Side-chain replacements in a nanobody against the Preu3 carrier domain

The target is the carrier domain of the non-reducing polyketide synthase Preu3 from Preussia isomera: VDYLAQVKALLHKVSDVPIDTIQKDSTLDDLGIDSLMVMEVQTEVHSEFQLTIPNKDWATLETPGKLAEYLAKTL

The starting nanobody, numbered sequentially rather than by an antibody scheme, is: QVQLQESGGGLVEAGGSLRLSCLGSGLISSLNKLGWFRQAPGKEREFVASIYWSSGSANYADSVKGRFTISRDNAKNTVYLQMSSLKPEDTAVYYCAGGGRGSRGVWGQGTQVTVSS

A model of the two together, with the target as the first chain:
């Protein structure tokens, strides 16, 4: 399952950051994804994966790679 | 410096409609996106809808798609949330917020929406 690709598409949808500039280890801050957009991402994760990630876990998911790993472990 | 002020909240019967307004003061064009978020008692604040200020392109939480519409009026520095087919679970404090790349974001004080059965 290609969770990294799905995460990149979701981040693009929320932020308009071009998909080809989103790397596995890019921080969300470096991508210009602020706290408002992170809350939007949380909702998109719920819609796409039927998963509500607790806020305490969100604090550790600072890159596309970490979010993809979390999805792989949880789904 | 941008300030946001919500209005339009209140008590409404289930199935009813309500329109929230968010008036921006200052350089609202300095914000990339504006949006509506809500927080029910005992829950985390959650995303409802967002709109890019310049293009008008919108995004919605699944729980409100088809029932809520976000819009903006550039001339009036205002973002709207039209809420229809309201349900008791839509009861929350609704916040207007705006942010941009690398910014902390700006938040209004919130407006209470209560949906009775």
């Amino acid at each position: 399952v290609d969770y990294l690709a799905q995460v990149k598409a979701l981040l693009h949808k929320v932020s308009d950051v071009p998909i080809d500039t989103i790397q596995k280890d890019s921080t969300l801050d470096d991508l210009g994804i602020d706290s408002l957009m992170v809350m939007e991402v949380q909702t998109e994760v719920h819609s796409e994966f039927q998963l509500t990630i607790p806020n305490k876990d969100w604090a550790t998911l600072e890159t596309p790679g970490k979010l993809a790993e979390y999805l792989a472990k949880t789904l | 410096q941008v300030q946001l002020q919500e209005s339009g909240g209140g008590l409404v019967e289930a199935g009813g409609s309500l329109r929230l307004s968010c008036l921006g003061s200052g350089l609202i064009s300095s914000l990339n996106k504006l949006g509506w978020f809500r927080q029910a008692p005992g829950k985390e604040r959650e995303f409802v809808a967002s709109i890019y200020w310049s293009s008008g392109s919108a995004n919605y939480a699944d729980s409100v798609k088809g029932r809520f519409t976000i819009s903006r009026d550039n001339a009036k520095n205002t973002v709207y949330l039209q809420m229809s087919s309201l349900k008791p679970e839509d009861t929350a404090v609704y916040y207007c917020a705006g942010g941009g790349r690398g910014s902390r974001g700006v938040w209004g004080q919130g407006t209470q929406v209560t949906v009775s059965s």

All structures and effects here are computed rather than measured, with each effect coming from a comparison of scores for predicted interfaces.

The first variant carries A97Y, and predicted binding is weaker than for its parent, the best design so far. Binder A97, at the base of CDR3, only grazes target L36. With tyrosine there, the model cannot place the nanobody reliably. A large ring may not fit where a methyl group sat, and alanine stays.

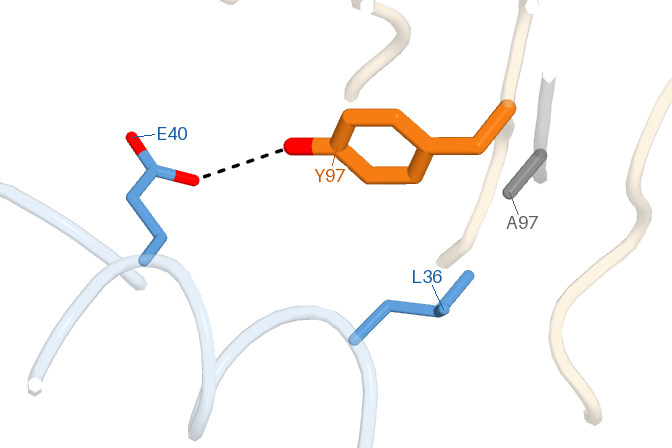
A97Y near target L36 and E40, with the old side chain gray, the new one orange and target residues blue. The close-ups each come from a single predicted structure, whose polar contacts are dashed; the text goes by what most predictions agree on, which may be fewer bonds.

Y52F is superior by the score. In CDR2, binder Y52 hydrogen bonds to the backbone of target V14 and S15 and rests against D16. Phenylalanine lacks the hydroxyl and gives up those bonds, but lies against target S15 and D16. This suggests that the ring's fit matters more here than its polar tip. The variant becomes the parent.

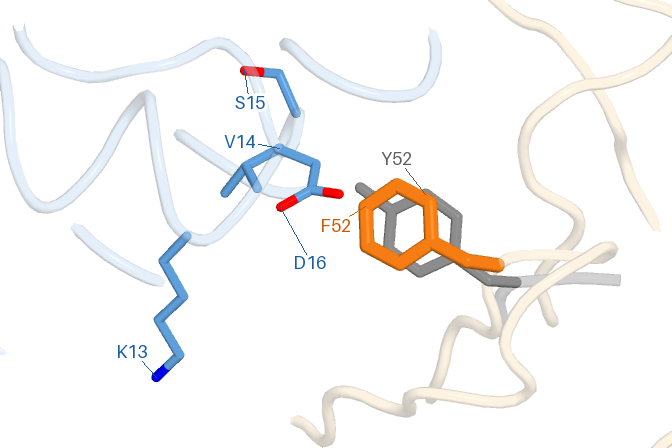
Y52F with target K13, V14, S15 and D16.

N32Q+G98S leaves the score about level. Binder position 32, in CDR1, brushes target S15 and M37 before and after, while position 98, in CDR3, stays in marginal contact with target L36. A hydrogen bond appears elsewhere, from binder E44 to target N55, without evident benefit. The parent is kept.

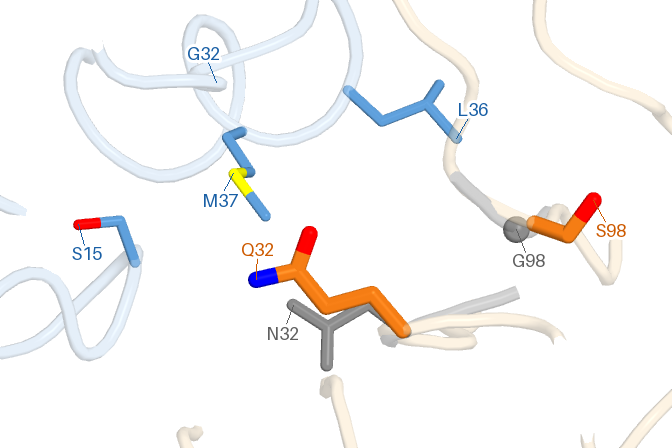
N32Q+G98S with target S15, G32, L36 and M37.

With N32S, predicted binding is essentially unchanged. The shorter serine loses the faint contact with target S15 and keeps the one with M37. Neither lengthening nor shortening this polar side chain has mattered, as expected at the edge of an interface, and asparagine remains.

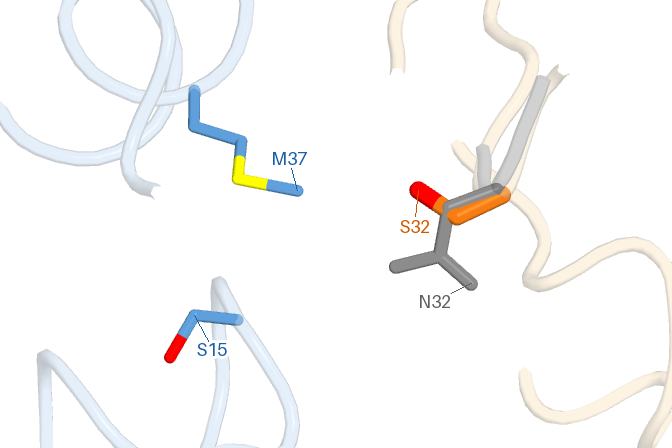
N32S with target S15 and M37.

G98R scores much like the parent. Arginine is far larger than glycine and carries a charge, yet it too only skims target L36. The position seems to have room for a side chain but little for it to grip. The replacement is not adopted.

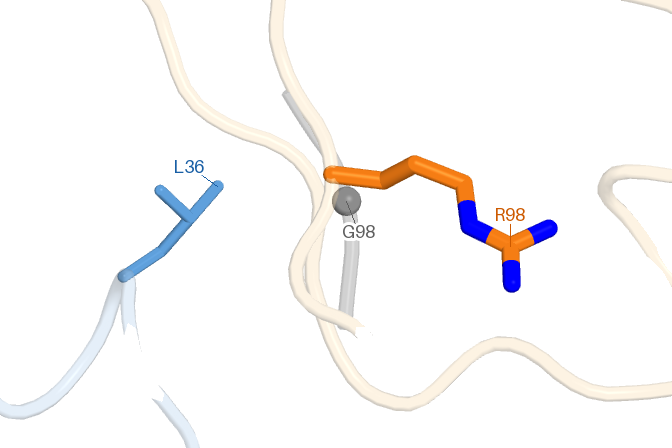
G98R with target L36.

For R101Y, the score again shows no real difference. In this parent, binder R101 in CDR3 makes only light contact with target L31 and G32, and tyrosine finds no lasting partner. There is apparently little to lose in this setting, and arginine is retained.

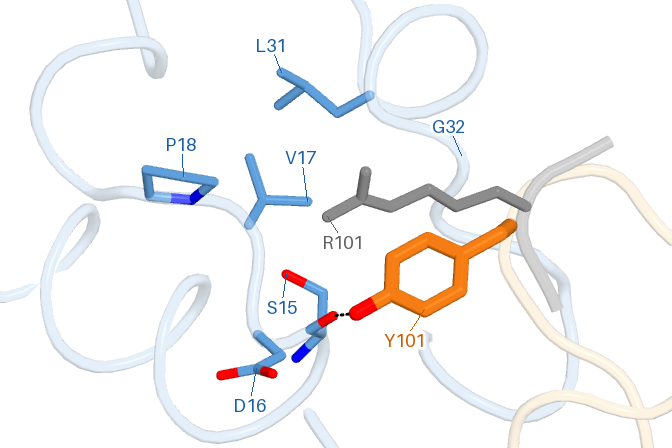
R101Y with target S15, D16, V17, P18, L31 and G32.

F52W+G98D+S103N comes out about even with the parent. Binder W52 keeps the contacts with target S15 and D16 and also reaches M37. In CDR3, binder D98 grazes target L36 as glycine did, and N103 hydrogen bonds to target D29, where serine had no regular partner. Meanwhile, binder N59 loses its hydrogen bond to the backbone of target K13. Gains and losses may cancel, but the combination cannot separate them, and the parent stands.

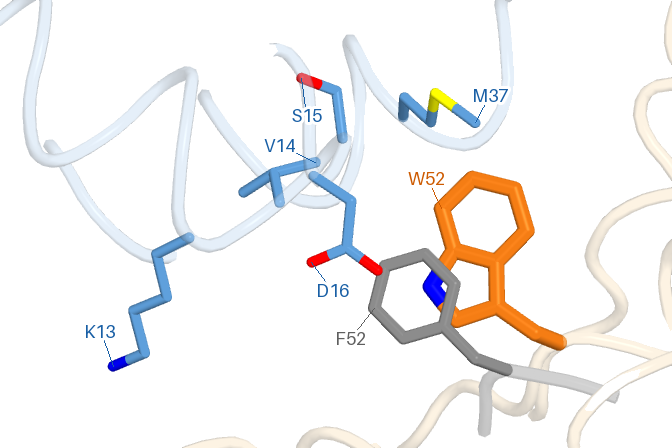
F52W with target K13, V14, S15, D16 and M37.

N59Y is inferior by the score. Binder N59, in CDR2, lies against target K13 and hydrogen bonds both to its backbone and to target E40. The tyrosine variant has no dependable predicted arrangement. A compact amide can donate and accept hydrogen bonds at close range, which a long aromatic side chain probably cannot reproduce here. Asparagine stays.

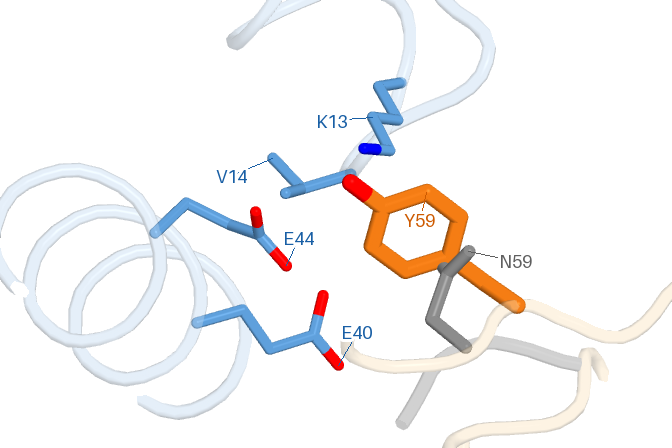
N59Y with target K13, V14, E40 and E44.

G105N makes predicted binding much stronger. Binder G105, in CDR3, hardly reaches target L36. Asparagine settles against that leucine and hydrogen bonds to target D34 and S35, where a loop leads into a helix. The bond from binder E44 to target N55 also appears, but it accompanied N32Q+G98S without benefit. The likelier source of the gain is the new amide, which supplies polar partners where glycine had no side chain to offer. This variant is the new parent.

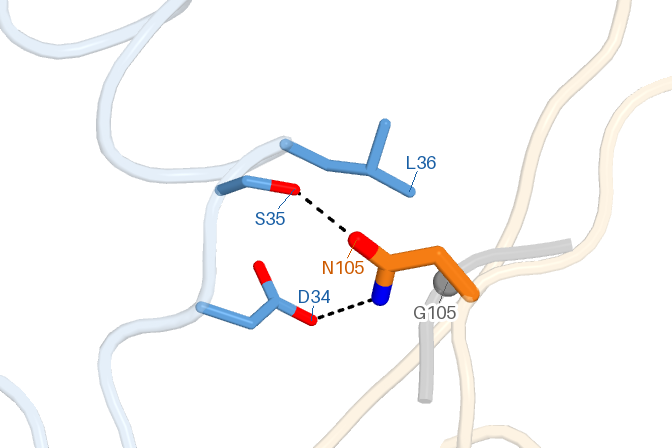
G105N with target D34, S35 and L36.

S50N+N105G is far inferior by the score. In the parent, binder S50 in CDR2 hydrogen bonds to target E40, and N105 engages target D34, S35 and L36. The variant cannot be placed with confidence. Returning to glycine undoes the previous gain, but the earlier parent had a defined pose with G105, so S50N probably adds harm of its own, perhaps by crowding target E40. Both replacements are discarded.

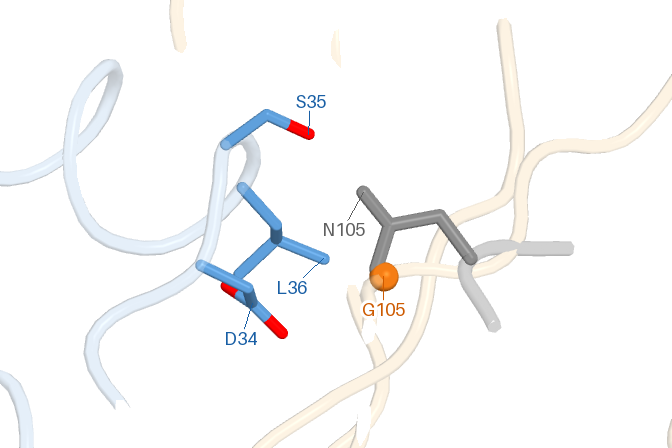
N105G with target D34, S35 and L36.

G98I has no appreciable effect on predicted binding. Isoleucine might seem a natural partner for target L36, but it makes only the same glancing contact as glycine. Hydrophobic character helps little unless the surfaces actually meet, and the parent is unchanged.

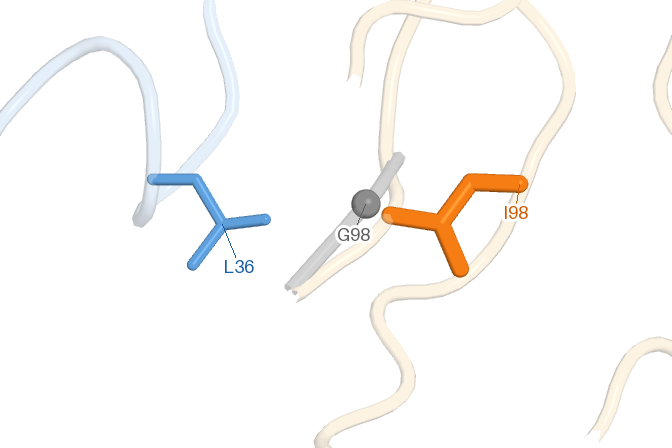
G98I with target L36.

Predicted binding is much weaker with G100R+R101V. Binder G100, in CDR3, hydrogen bonds through its backbone to target D34, whereas arginine only brushes that residue despite its opposite charge. Binder V101 keeps arginine's contact with target G32 and adds D34. Elsewhere, binder F52 gains contact with target M37, and binder S103 and N105 with target S35. However, binder R45 leaves target M39, binder A97 leaves target L36, and the bond from binder E44 to target N55 disappears. Losing a flexible glycine may reshape the loop, although neither replacement is tested alone. The parent is kept.

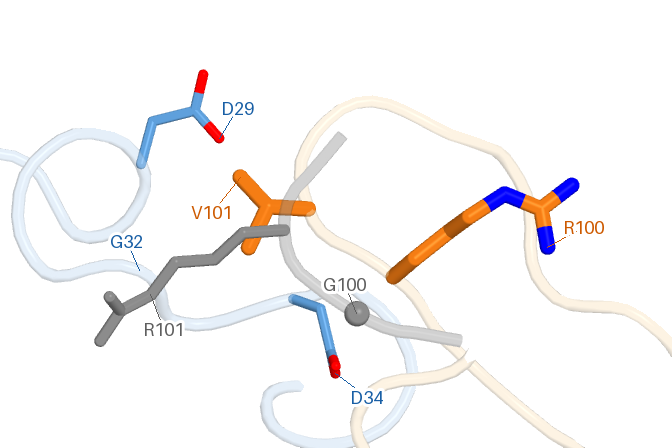
G100R+R101V with target D29, G32 and D34, the old binder overlaid on the new pose.

The variant F52W+S103V is superior by the score. Tryptophan again extends the binder's contact from target S15 and D16 to M37, while position 103 has no consistent contact as serine or valine. Binder N59 trades its hydrogen bond to the target K13 backbone for one to target E44, and binder G100 loses its bond to target D34. A larger ring reaching a hydrophobic methionine is a plausible benefit, but F52W was also part of a neutral combination and cannot take sole credit. Both replacements pass into the parent.

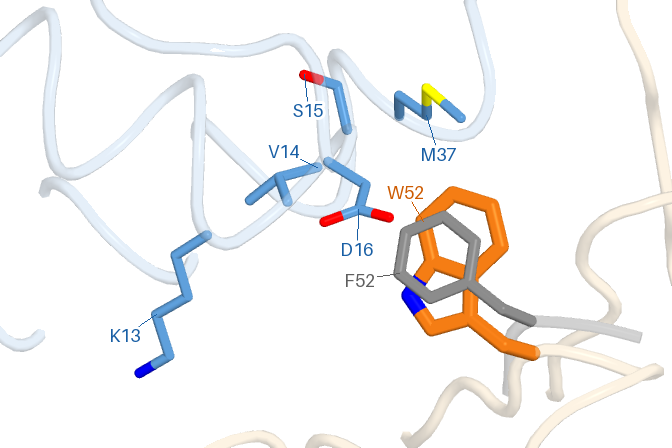
F52W with target K13, V14, S15, D16 and M37.

G98I, applied to this parent, leaves the score about where it was. Isoleucine still only skims target L36. The backbone bond from binder G100 to target D34 returns without improving the result, suggesting that this bond is not decisive. Glycine remains at position 98.

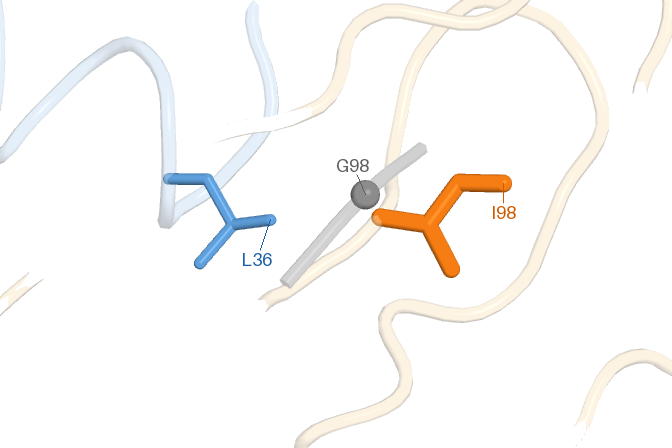
G98I with target L36.

N59K gives weaker predicted binding. Binder N59 hydrogen bonds to target E40 and E44, but lysine instead reaches the target K13 backbone and forms a salt bridge with D16. The pose shifts, so that binder N32 bonds to target D34 and binder K33 lies against target L36 and M37. In the framework, binder E44, R45 and F47 lose their contacts with target N55, M39 and T43, respectively. The new salt bridge apparently does not repay these losses. As with tyrosine, a longer side chain serves less well than asparagine, which stays.

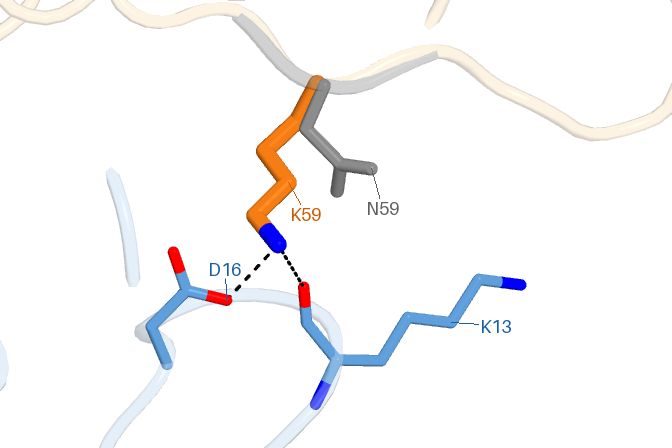
N59K with target K13 and D16, the old binder overlaid on the new pose.

With S30I+N32S+R104P, predicted binding is stronger. Binder positions 30 and 32 lie in CDR1 and 104 in CDR3, and none contacts the target consistently before or after, so contacts do not explain the gain. Proline restricts the backbone and might steady CDR3, but that is conjecture. N32S alone was neutral in an earlier parent, and the other replacements are not isolated. All three are carried forward.

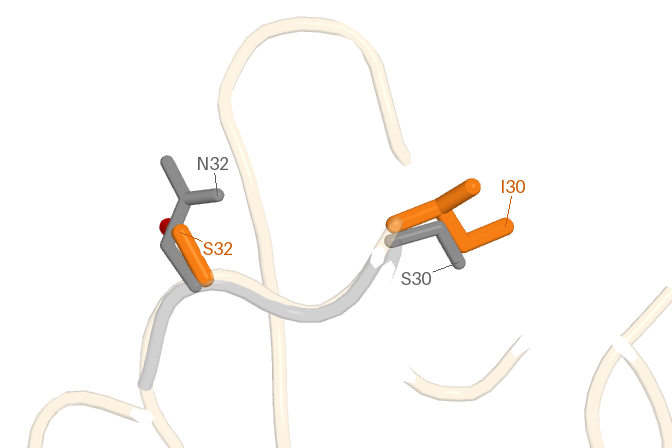
S30I+N32S, with no target residue near enough to show.

S54E is about equal to the parent by the score. This CDR2 position makes no sustained contact with the target as serine or glutamate, so the added charge appears to have nothing to act on. Serine is retained.

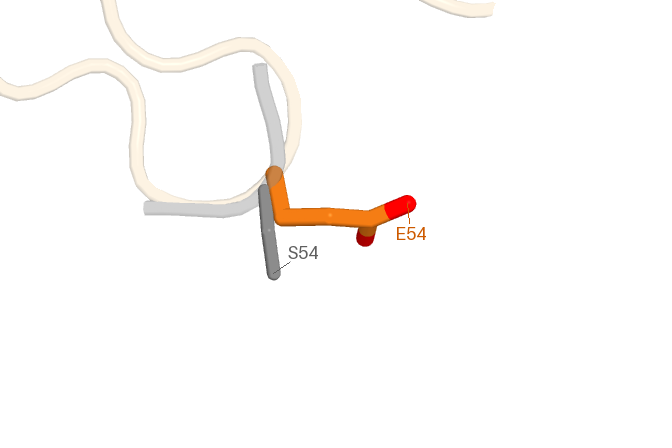
S54E, with no target residue within drawing range.

G98Q+R101N is inferior by the score. Binder Q98 merely grazes target L36. In this parent, binder R101 hydrogen bonds to the backbone of target D30 and L31, and the shorter asparagine gives up those bonds for contact with G32. Binder D62 gains contact with target S47, and binder G100 regains its bond to target D34. Given the tolerance of position 98, losing arginine's reach is the likelier cause, though it is not isolated. R101Y was neutral earlier, but arginine was not making these bonds then. The parent stands.

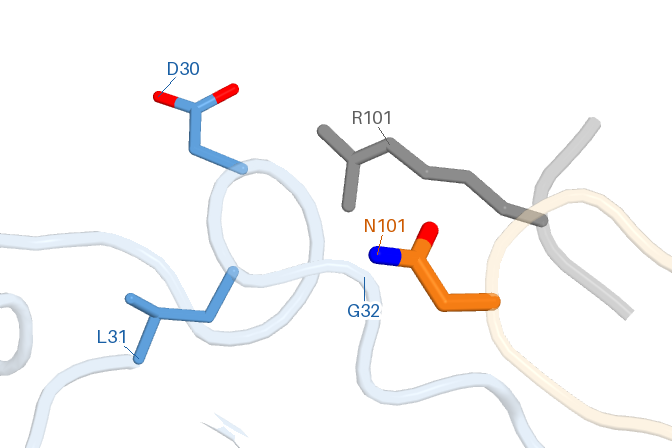
R101N with target D30, L31 and G32.

Predicted binding is far weaker for S50E+G98F+R101Y. In the parent, binder S50 bonds to target E40, G98 brushes target L36, and R101 bonds to the target D30 and L31 backbone. The variant yields no trustworthy arrangement of the complex. Glutamate at position 50 would put a negative charge beside target E40, making it a reasonable suspect, but the new aromatic rings may contribute too. None of the replacements is kept.

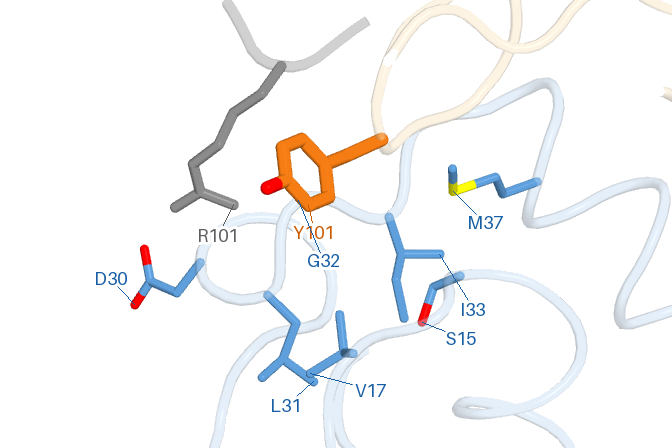
R101Y with target S15, V17, D30, L31, G32, I33 and M37, the variant overlaid on the earlier design's pose.

The best design overall differs from the start by S30I+N32S+Y52W+S103V+R104P+G105N. It is far superior to the starting nanobody by the score, and its interface is predicted with confidence. Its sequence is: QVQLQESGGGLVEAGGSLRLSCLGSGLISILSKLGWFRQAPGKEREFVASIWWSSGSANYADSVKGRFTISRDNAKNTVYLQMSSLKPEDTAVYYCAGGGRGVPNVWGQGTQVTVSS

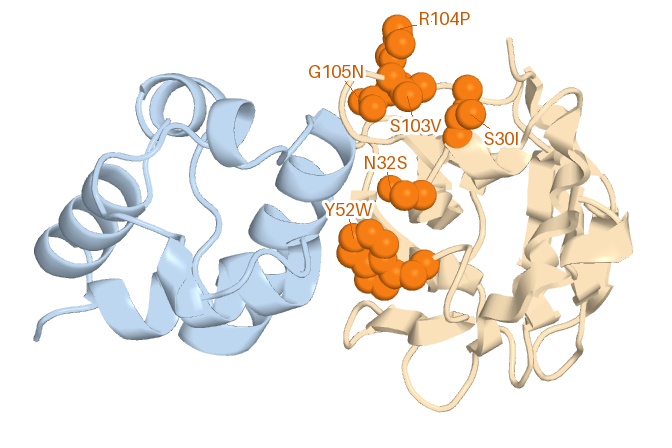
The final complex, with the target pale blue, the binder pale orange and side chains that differ from the start as orange spheres.

For this target, the predictions favor a binder that covers the hydrophobic patch around target L36 and M39 and gives the neighboring acidic residues well-placed partners. Binder F37, R45, A97 and W107 cover that patch, while F47 lies against target E40 and T43. Target E40 takes a salt bridge from binder K33, which also bonds to the target V14 backbone, and hydrogen bonds from the short polar side chains of binder S50 and N59. Binder N59 also reaches target E44, and binder D62 bonds to target S47.

The clearest gain from a single replacement comes from asparagine at binder position 105, facing target D34, S35 and L36. Position 52 favors an aromatic ring against target S15 and D16, with no need for a hydroxyl, and tryptophan there also reaches M37. Arginine at binder position 101 appears worth keeping where it bonds to the target D30 and L31 backbone.

The predictions disfavor tyrosine at binder position 97 and long side chains at 59. Less certainly, since the evidence comes from combinations, they argue against enlarging binder S50 or replacing G100 and R101 together. Changes at binder positions 32, 54 and 98 offer little on their own, and a new contact is a poor bargain when it comes with the loss of established ones.